Biochemist: This site mixes charged side chains with greasy patches and strand edges. How does a nanobody cover it without stranding a charge away from water? The target is a bacterial nuclear transport factor 2 family protein.

Target: MDPSNQGVKPKLDGLITEFFRAVSFETGGVPPYETIRDLFIERALLIKNVGTTPEISSVDEFIRPREALVRSGTLARFHEAEVSESTLIFGNVAHRFSAYTKSGTSSGIAFEARGMITTQFINTPAGWKMSAMA

Starting nanobody: EVQLVESGGGLVQAGGSLRLSCAASGSIFGFLTMGWYRQAPGKQRVVVASIFSSGITKYSNSVKGRFTISRDNAKNTVYLQMNSLKPEDTAVYYCWLIDGDESRYWGQGTQVTVSS

This is the structural model for those sequences.
């Protein structure tokens, strides 16, 4: 482990933990999606590539549809958590490959899902932030 | 986007069996929750069965013991085996897929008609 990277990993862990906390909520609750904006740089990209065409979003474009699903009651409970990760740090940039789980209730139907997320981080004058998540 | 195509519907006499298939196009990472719902003429849609990425299944009380949901992840396909069919099972059956914190995907439906 590069000694110059001491203290960086916990900051990156914190960003990921806060992201998953911010999207998660119990029935009757309201997830604090607005706190997600502080985790990313302004021009960050969130990408979903599970279909035939990539879905590329800004942070606001990620948040807005999910707020609508919660407001309508369509998404009534949601939990997302990281289960394992591999993180590489080089100077003021970092990469993380994470396994995650999702669970919740959508339109009265319980669901579970699994997947992988790749996250890019950069160190800015305001500290470490995410620049992309896919 | 993920596209879902149902097949296997048709006309069958009460007590008979049908097997529905639903093929998903595109790439499905993470093995999402899939299932079936049905909508009878003039009625609201009703969830029939679901299968989790873990393989755990859930059924509505009206079909429990008669219908079996299964999946073949190599073929991106979910099945609904429907046995001991009753006239009240007559409906359009839709396959669906839930990717978590986003909208659901569902297909065009396949008609099942059970005659007395």
């Amino acid at each position: 482990m590069d000694p110059s990277n001491q203290g960086v990993k916990p900051k990156l862990d914190g960003l990921i933990t806060e992201f998953f906390r911010a999207v998660s909520f119990e029935t009757g609750g309201v997830p604090p999606y607005e706190t997600i904006r502080d985790l990313f740089i302004e021009r960050a990209l969130l990408i979903k590539n599970v279909g035939t065409t990539p879905e590329i979003s800004s942070v606001d474009e990620f948040i807005r549809p999910r707020e609508a699903l919660v407001r309508s009651g369509t998404l009534a409970r949601f939990h997302e958590a990281e289960v394992s990760e591999s993180t590489l740090i080089f100077g003021n940039v970092a990469h993380r490959f994470s396994a995650y789980t999702k669970s919740g209730t959508s339109s009265g139907i319980a669901f579970e899902a699994r997947g992988m997320i790749t996250t890019q981080f950069i160190n800015t004058p305001a500290g470490w932030k995410m620049s992309a998540m896919a | 986007e993920v596209q879902l195509v149902e097949s296997g519907g048709g006309l069958v006499q009460a007590g008979g069996s049908l097997r529905l298939s639903c093929a998903a196009s595109g790439s499905i990472f993470g093995f999402l929750t899939m299932g079936w719902y049905r909508q009878a003429p003039g009625k609201q849609r009703v969830v029939v069965a679901s299968i989790f990425s873990s393989g755990i299944t859930k059924y509505s009380n009206s079909v429990k013991g008669r219908f079996t949901i299964s999946r073949d992840n190599a073929k991106n396909t979910v099945y609904l085996q429907m046995n001991s069919l009753k006239p009240e099972d007559t409906a359009v059956y839709y396959c669906w897929l839930i990717d978590g914190d986003e909208s659901r995907y569902w297909g065009q439906g396949t008609q099942v008609t059970v005659s007395s």

Structural biologist: All structures and binding effects here come from computation, not measurement. Numbering is sequential along each chain, with no antibody scheme.

Biochemist: What does Gly26Leu/Ser27Ile do in the binder's CDR1?

Structural biologist: Predicted affinity is about unchanged. Position 27 loses a backbone hydrogen bond to target Val50, and neither greasy side chain finds firm packing. The starting design remains the current lead.

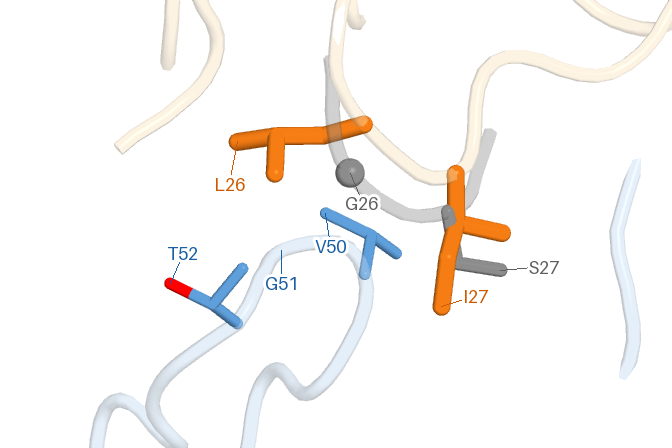
Gly26Leu/Ser27Ile near target Val50, Gly51 and Thr52, with old side chains gray, new ones orange and target residues blue. Here and below, any dashes link polar atoms that lie close in one sampled model; only those that persist from model to model count as bonds in the text.

Biochemist: And Gly30Leu/Thr33Ile in CDR1, with Ser53Gln in CDR2?

Structural biologist: Predicted affinity falls sharply, with no reliable pose. In the current lead, Thr33 rests on target Phe111 and hydrogen-bonds to the backbone of target Glu112. Losing its hydroxyl may matter, but no mutation is isolated.

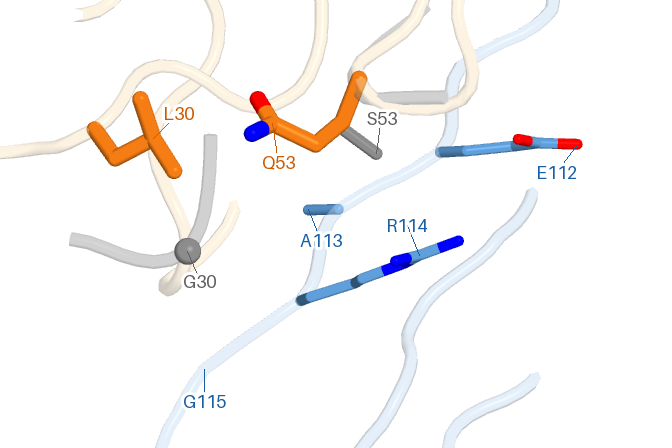
Gly30Leu and Ser53Gln near target Glu112 and Arg114, laid onto the earlier pose.

Biochemist: What about Phe52Asp in CDR2 with Ile98Val in CDR3?

Structural biologist: It comes out far behind in the prediction, and its placement is uncertain. Phe52 lies against target Ala110 and Glu112, which might repel aspartate. Valine could also weaken Ile98's packing on target Ile109 and Phe111.

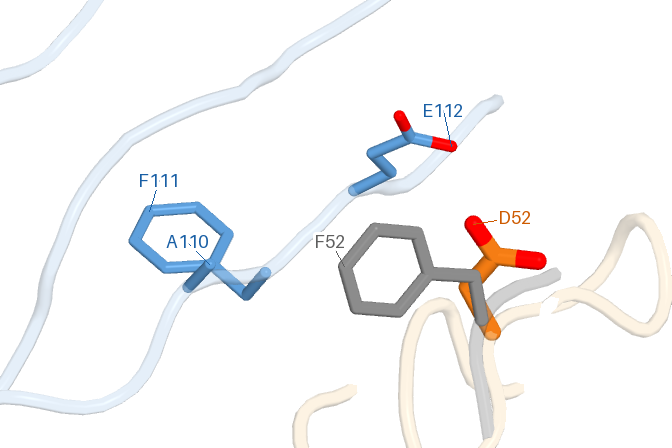
Phe52Asp near target Ala110, Phe111 and Glu112, laid onto the earlier pose.

Biochemist: Phe31Tyr/Leu32Tyr, in CDR1?

Structural biologist: The pair is predicted to be harmless, with no clear gain. Both positions go from grazing the target to packing, Tyr31 on its Arg114 and Gly115, Tyr32 on its Ala113. Extra contact need not help, and the current lead stays.

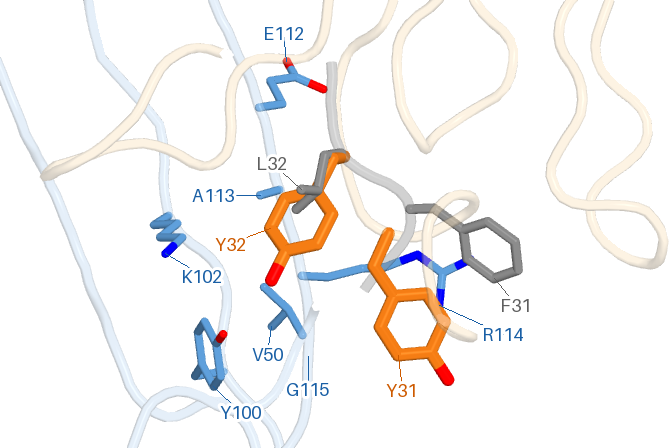
Phe31Tyr/Leu32Tyr beside target Ala113, Arg114 and Gly115.

Biochemist: How does Phe31Asp fare with Asp101Asn/Arg104Leu in CDR3?

Structural biologist: Predicted affinity rises, making this mutant the current lead. Asp31 forms a salt bridge with target Arg114. Position 101 trades salt bridges with target Arg66 and Lys102 for hydrogen bonds to target Lys48 and Glu55, while binder Glu102 picks up that Lys102. Leu104 packs on target Ser107 and Ile109, which arginine only brushed. Any of these could contribute.

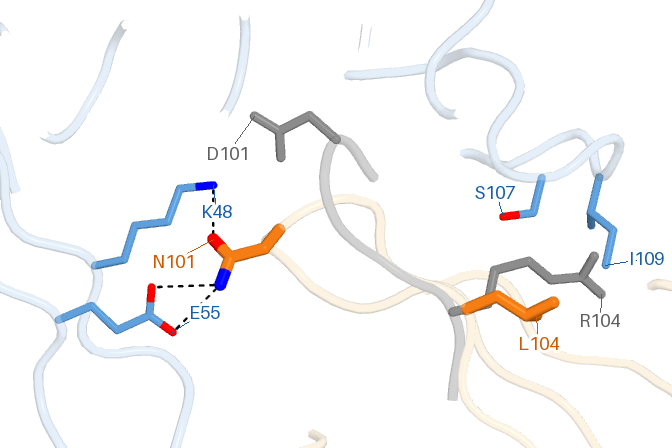
Asp101Asn/Arg104Leu near target Lys48, Glu55, Ser107 and Ile109, with the old binder laid onto the new pose.

Biochemist: What about Ser53Tyr with Gly100Asp in CDR3?

Structural biologist: That is expected to enhance affinity greatly, and it becomes the current lead. Tyr53 spreads across target Glu112, Ala113 and Arg114, where serine packed only on the alanine. Asp100 keeps glycine's backbone hydrogen bonds to target Lys48 and Lys102, adds salt bridges to both and meets target Val50. Broader packing and complementary charge may both help.

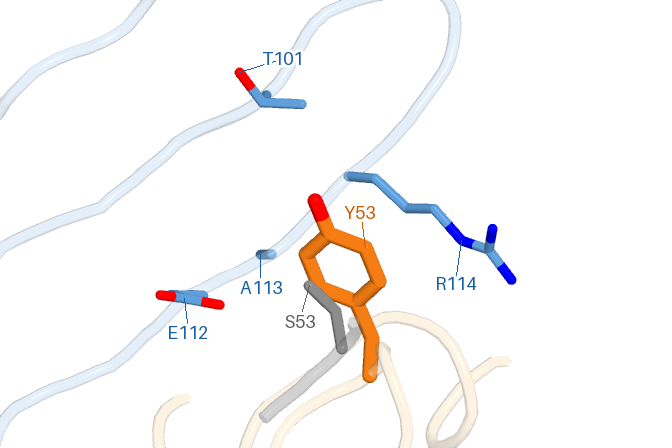
Ser53Tyr beside target Glu112, Ala113 and Arg114.

Biochemist: And Asp31Phe/Tyr53Ala/Leu104Phe?

Structural biologist: Predicted affinity is lower. Phe31 still packs on target Arg114 but cannot pair with its charge, and Ala53 falls short of target Glu112. Phe104 keeps leucine's partners, though binder Ile98 loses target Ile109.

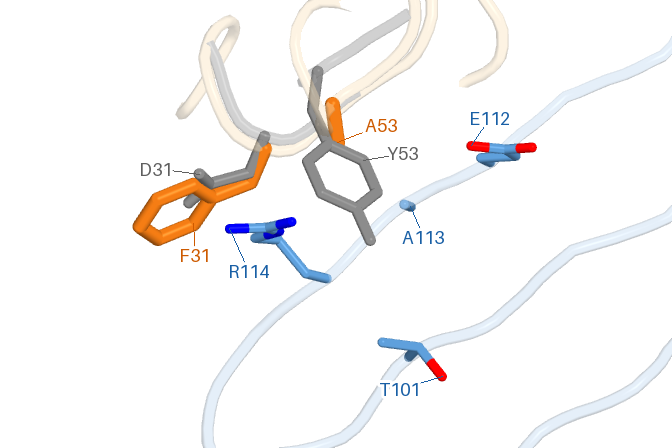
Asp31Phe and Tyr53Ala near target Glu112, Ala113 and Arg114.

Biochemist: What happens with Tyr53Asn/Asp100Tyr/Glu102Arg?

Structural biologist: Predicted affinity drops steeply, and no trustworthy pose emerges. Binder Glu102 pairs with target Arg66 and Lys102 amid target Leu75, Phe78 and Phe111. Arginine there would presumably be repelled, though the Tyr53 ring and Asp100 charge disappear too.

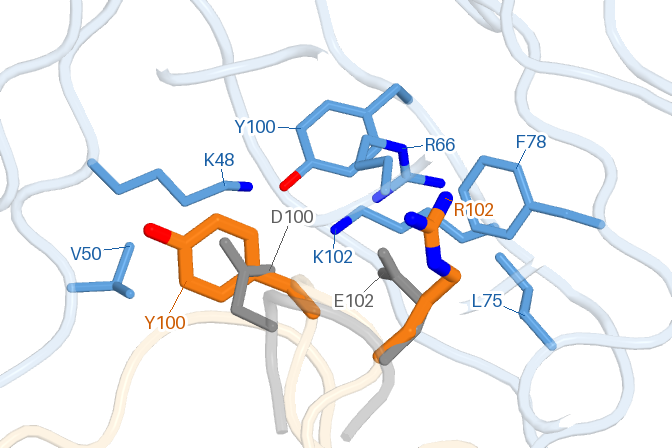
Asp100Tyr/Glu102Arg near target Lys48, Arg66 and Lys102, laid onto the earlier pose.

Biochemist: And Phe52Val/Asp100Glu/Glu102Arg/Leu104Tyr?

Structural biologist: This is predicted to be very harmful, again without a dependable pose. The shared Glu102Arg makes charge reversal beside target Arg66 and Lys102 a suspect, but three other contact residues also change.

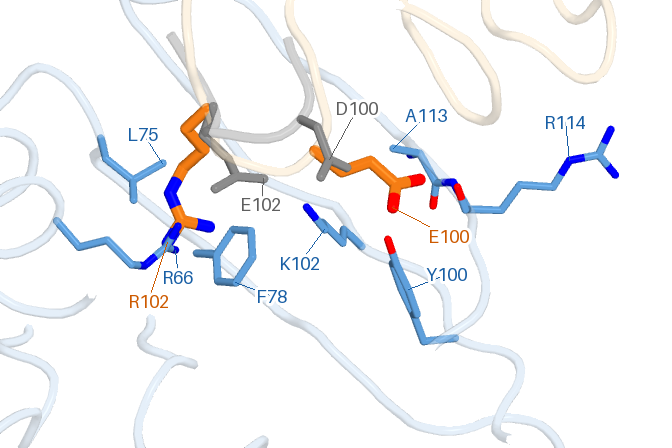
Asp100Glu/Glu102Arg near target Arg66, Phe78 and Lys102, laid onto the earlier pose.

Biochemist: What of Ile28Thr/Asp31Ser/Leu32Asp in CDR1, plus Asp100Tyr?

Structural biologist: It comes out well behind in the prediction. Ser31 gives up the salt bridge to target Arg114, and Thr28 loosens from target Val50. Binder Tyr100 hydrogen-bonds to target Glu55 but forfeits both lysine salt bridges, which may matter more.

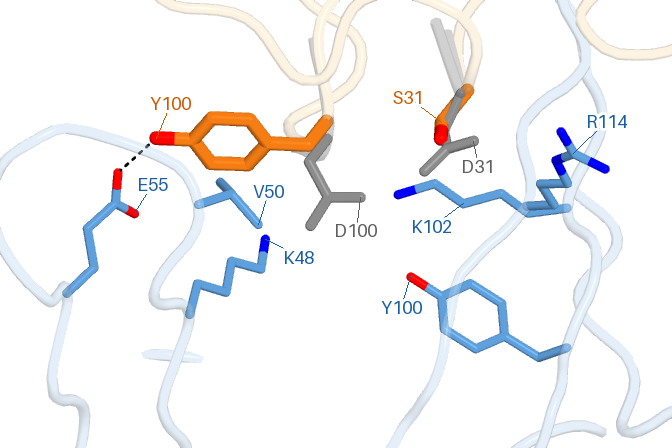
Asp31Ser and Asp100Tyr near target Lys48, Glu55, Lys102 and Arg114.

Biochemist: How about Asp100Glu/Asn101Ser?

Structural biologist: It is expected to reduce affinity. Despite keeping the charge, Glu100 makes neither salt bridge to target Lys48 and Lys102, so length seems important. Ser101 hydrogen-bonds to that Lys48 but loses asparagine's bond to target Glu55.

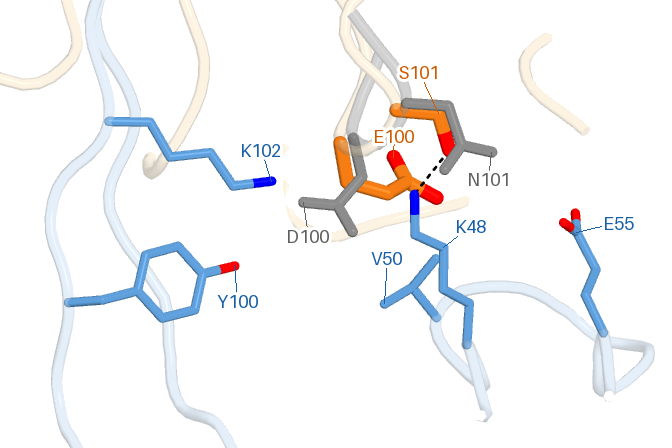
Asp100Glu/Asn101Ser near target Lys48, Glu55 and Lys102.

Biochemist: And Leu32Trp with Trp96Thr/Leu104Ser in CDR3?

Structural biologist: Predicted affinity is much lower. Trp32 finds no steady partner. Thr96 still touches target Ile109, but Ser104 swaps its packing for a hydrogen bond to target Ser107, and framework Val47 loses the isoleucine too. That greasy patch probably needs more cover.

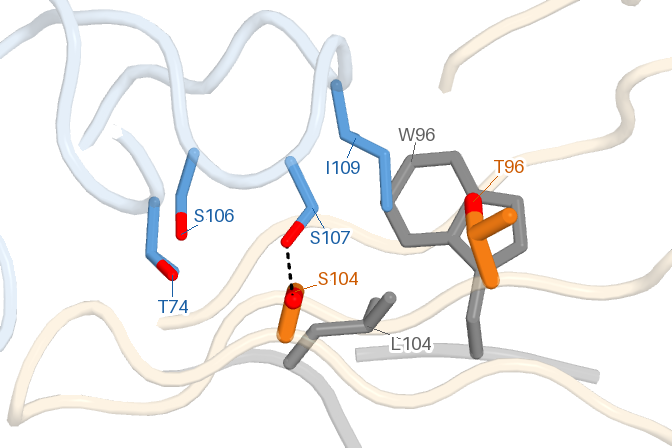
Trp96Thr/Leu104Ser near target Ser107 and Ile109.

Biochemist: What does Asp31Leu/Phe52Tyr/Asp100Glu do?

Structural biologist: Predicted affinity falls. Leu31 cannot form the salt bridge to target Arg114, while Glu100 loses its lysine salt bridges and approaches the like charge of target Glu55. Tyr52 packs on target Glu112 as phenylalanine does.

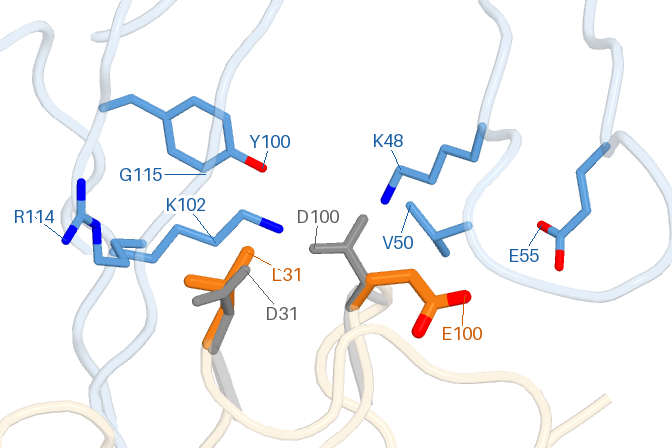
Asp31Leu and Asp100Glu near target Lys48, Glu55, Lys102 and Arg114.

Biochemist: And Asp31Phe/Tyr53Ala/Asp100Gly?

Structural biologist: This mutant comes out behind in the prediction. Backbone hydrogen bonds survive at 31 and 100, but their salt bridges go, as does position 53's packing on target Glu112. The side chains apparently add something the backbone cannot.

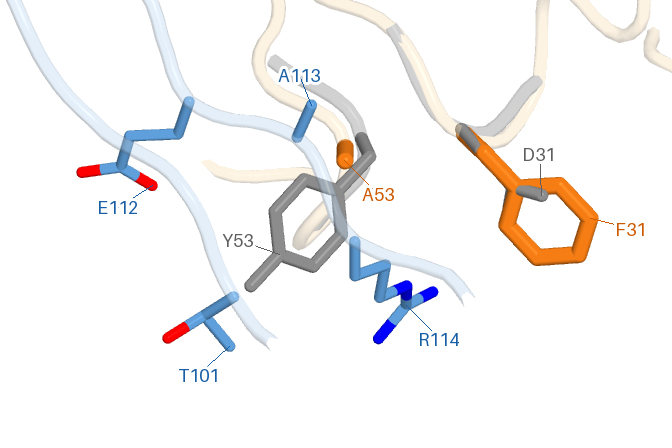
Asp31Phe and Tyr53Ala beside target Glu112, Ala113 and Arg114.

Biochemist: What about Phe52Leu/Tyr53Ser/Asp100Gly/Leu104Asn?

Structural biologist: That is expected to reduce affinity substantially. Leu52 still meets target Glu112, but Ser53 stops packing on target Arg114, Gly100 has no charge for the target's lysines, and polar Asn104 only skims target Ile109. The losses may add up.

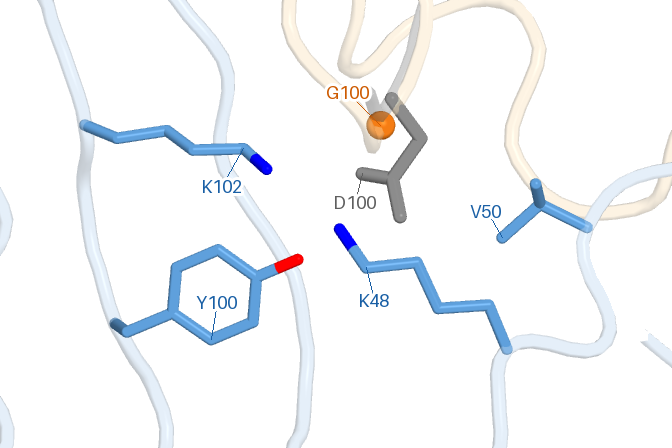
Asp100Gly near target Lys48, Val50 and Lys102.

Biochemist: How does Ile28Thr/Gly30Ser/Phe52Tyr/Glu102Asp fare?

Structural biologist: It comes out ahead in the prediction and becomes the current lead. Thr28 and Ser30 make no steady contact, and Tyr52 stays on target Glu112. The shorter Asp102 keeps both salt bridges but leaves target Leu75, while binder Asp100 loses its salt bridge to target Lys102. These contacts don't explain the gain.

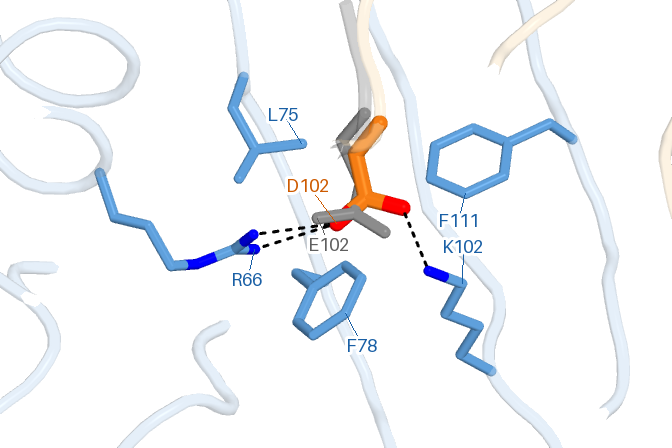
Glu102Asp among target Arg66, Leu75, Phe78, Lys102 and Phe111.

Biochemist: And Asp100Asn/Leu104Arg?

Structural biologist: Predicted affinity falls a long way, though both positions keep their partners, so contacts don't account for it. Perhaps removing a negative charge and adding a positive one suits this lysine- and arginine-bearing site poorly.

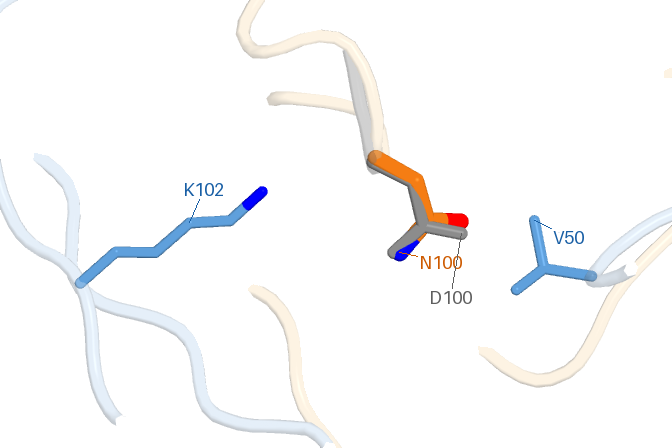
Asp100Asn near target Val50 and Lys102.

Biochemist: What about Tyr53Phe/Asp100Trp/Asp102Gly?

Structural biologist: The combination is predicted to be harmful. Phe53 keeps tyrosine's contacts, and Trp100 packs on the target's Val50 and Tyr100. Gly102, however, loses the salt bridges to target Arg66 and Lys102 and the packing on target Phe78 and Phe111, a plausible cost.

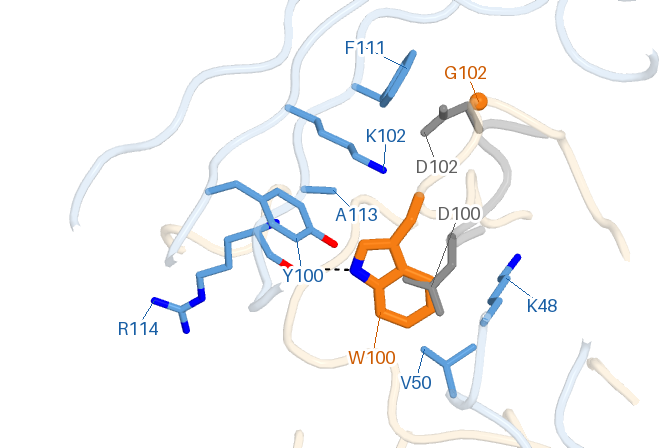
Asp100Trp/Asp102Gly near target Val50, Tyr100, Lys102 and Phe111.

Biochemist: Which design is best overall?

Structural biologist: The one carrying Ile28Thr/Gly30Ser/Phe31Asp/Phe52Tyr/Ser53Tyr/Gly100Asp/Asp101Asn/Glu102Asp/Arg104Leu. Its predicted affinity is far higher than the starting design's, and its interface is confidently modelled.

Final nanobody: EVQLVESGGGLVQAGGSLRLSCAASGSTFSDLTMGWYRQAPGKQRVVVASIYYSGITKYSNSVKGRFTISRDNAKNTVYLQMNSLKPEDTAVYYCWLIDDNDSLYWGQGTQVTVSS

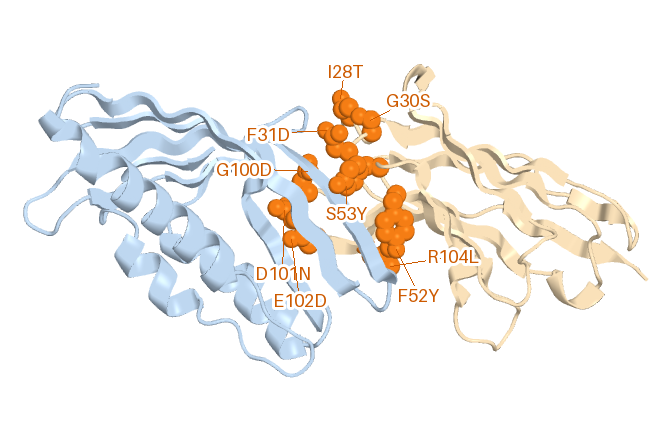
The final complex, with the target pale blue, the binder pale orange and side chains that differ from the start as orange spheres.

Biochemist: So what does this target want from a binder?

Structural biologist: The predictions favor aspartates at binder position 31 for target Arg114, at 100 near target Lys48 and Lys102, and at 102 for target Arg66 and Lys102. Neutral Asn101 links target Lys48 and Glu55. Aromatic rings at 52 and 53 cover the target's strand from Glu112 to Arg114, and Thr33 hydrogen-bonds to its backbone. Binder Val47, Trp96, Ile98 and Leu104 supply greasy cover for target Ile109.

They disfavor arginine at binder position 102, a longer or uncharged residue at 100, small side chains at 52 and 53, and polar ones at 104. Since mutations always come in groups, each preference is an inference.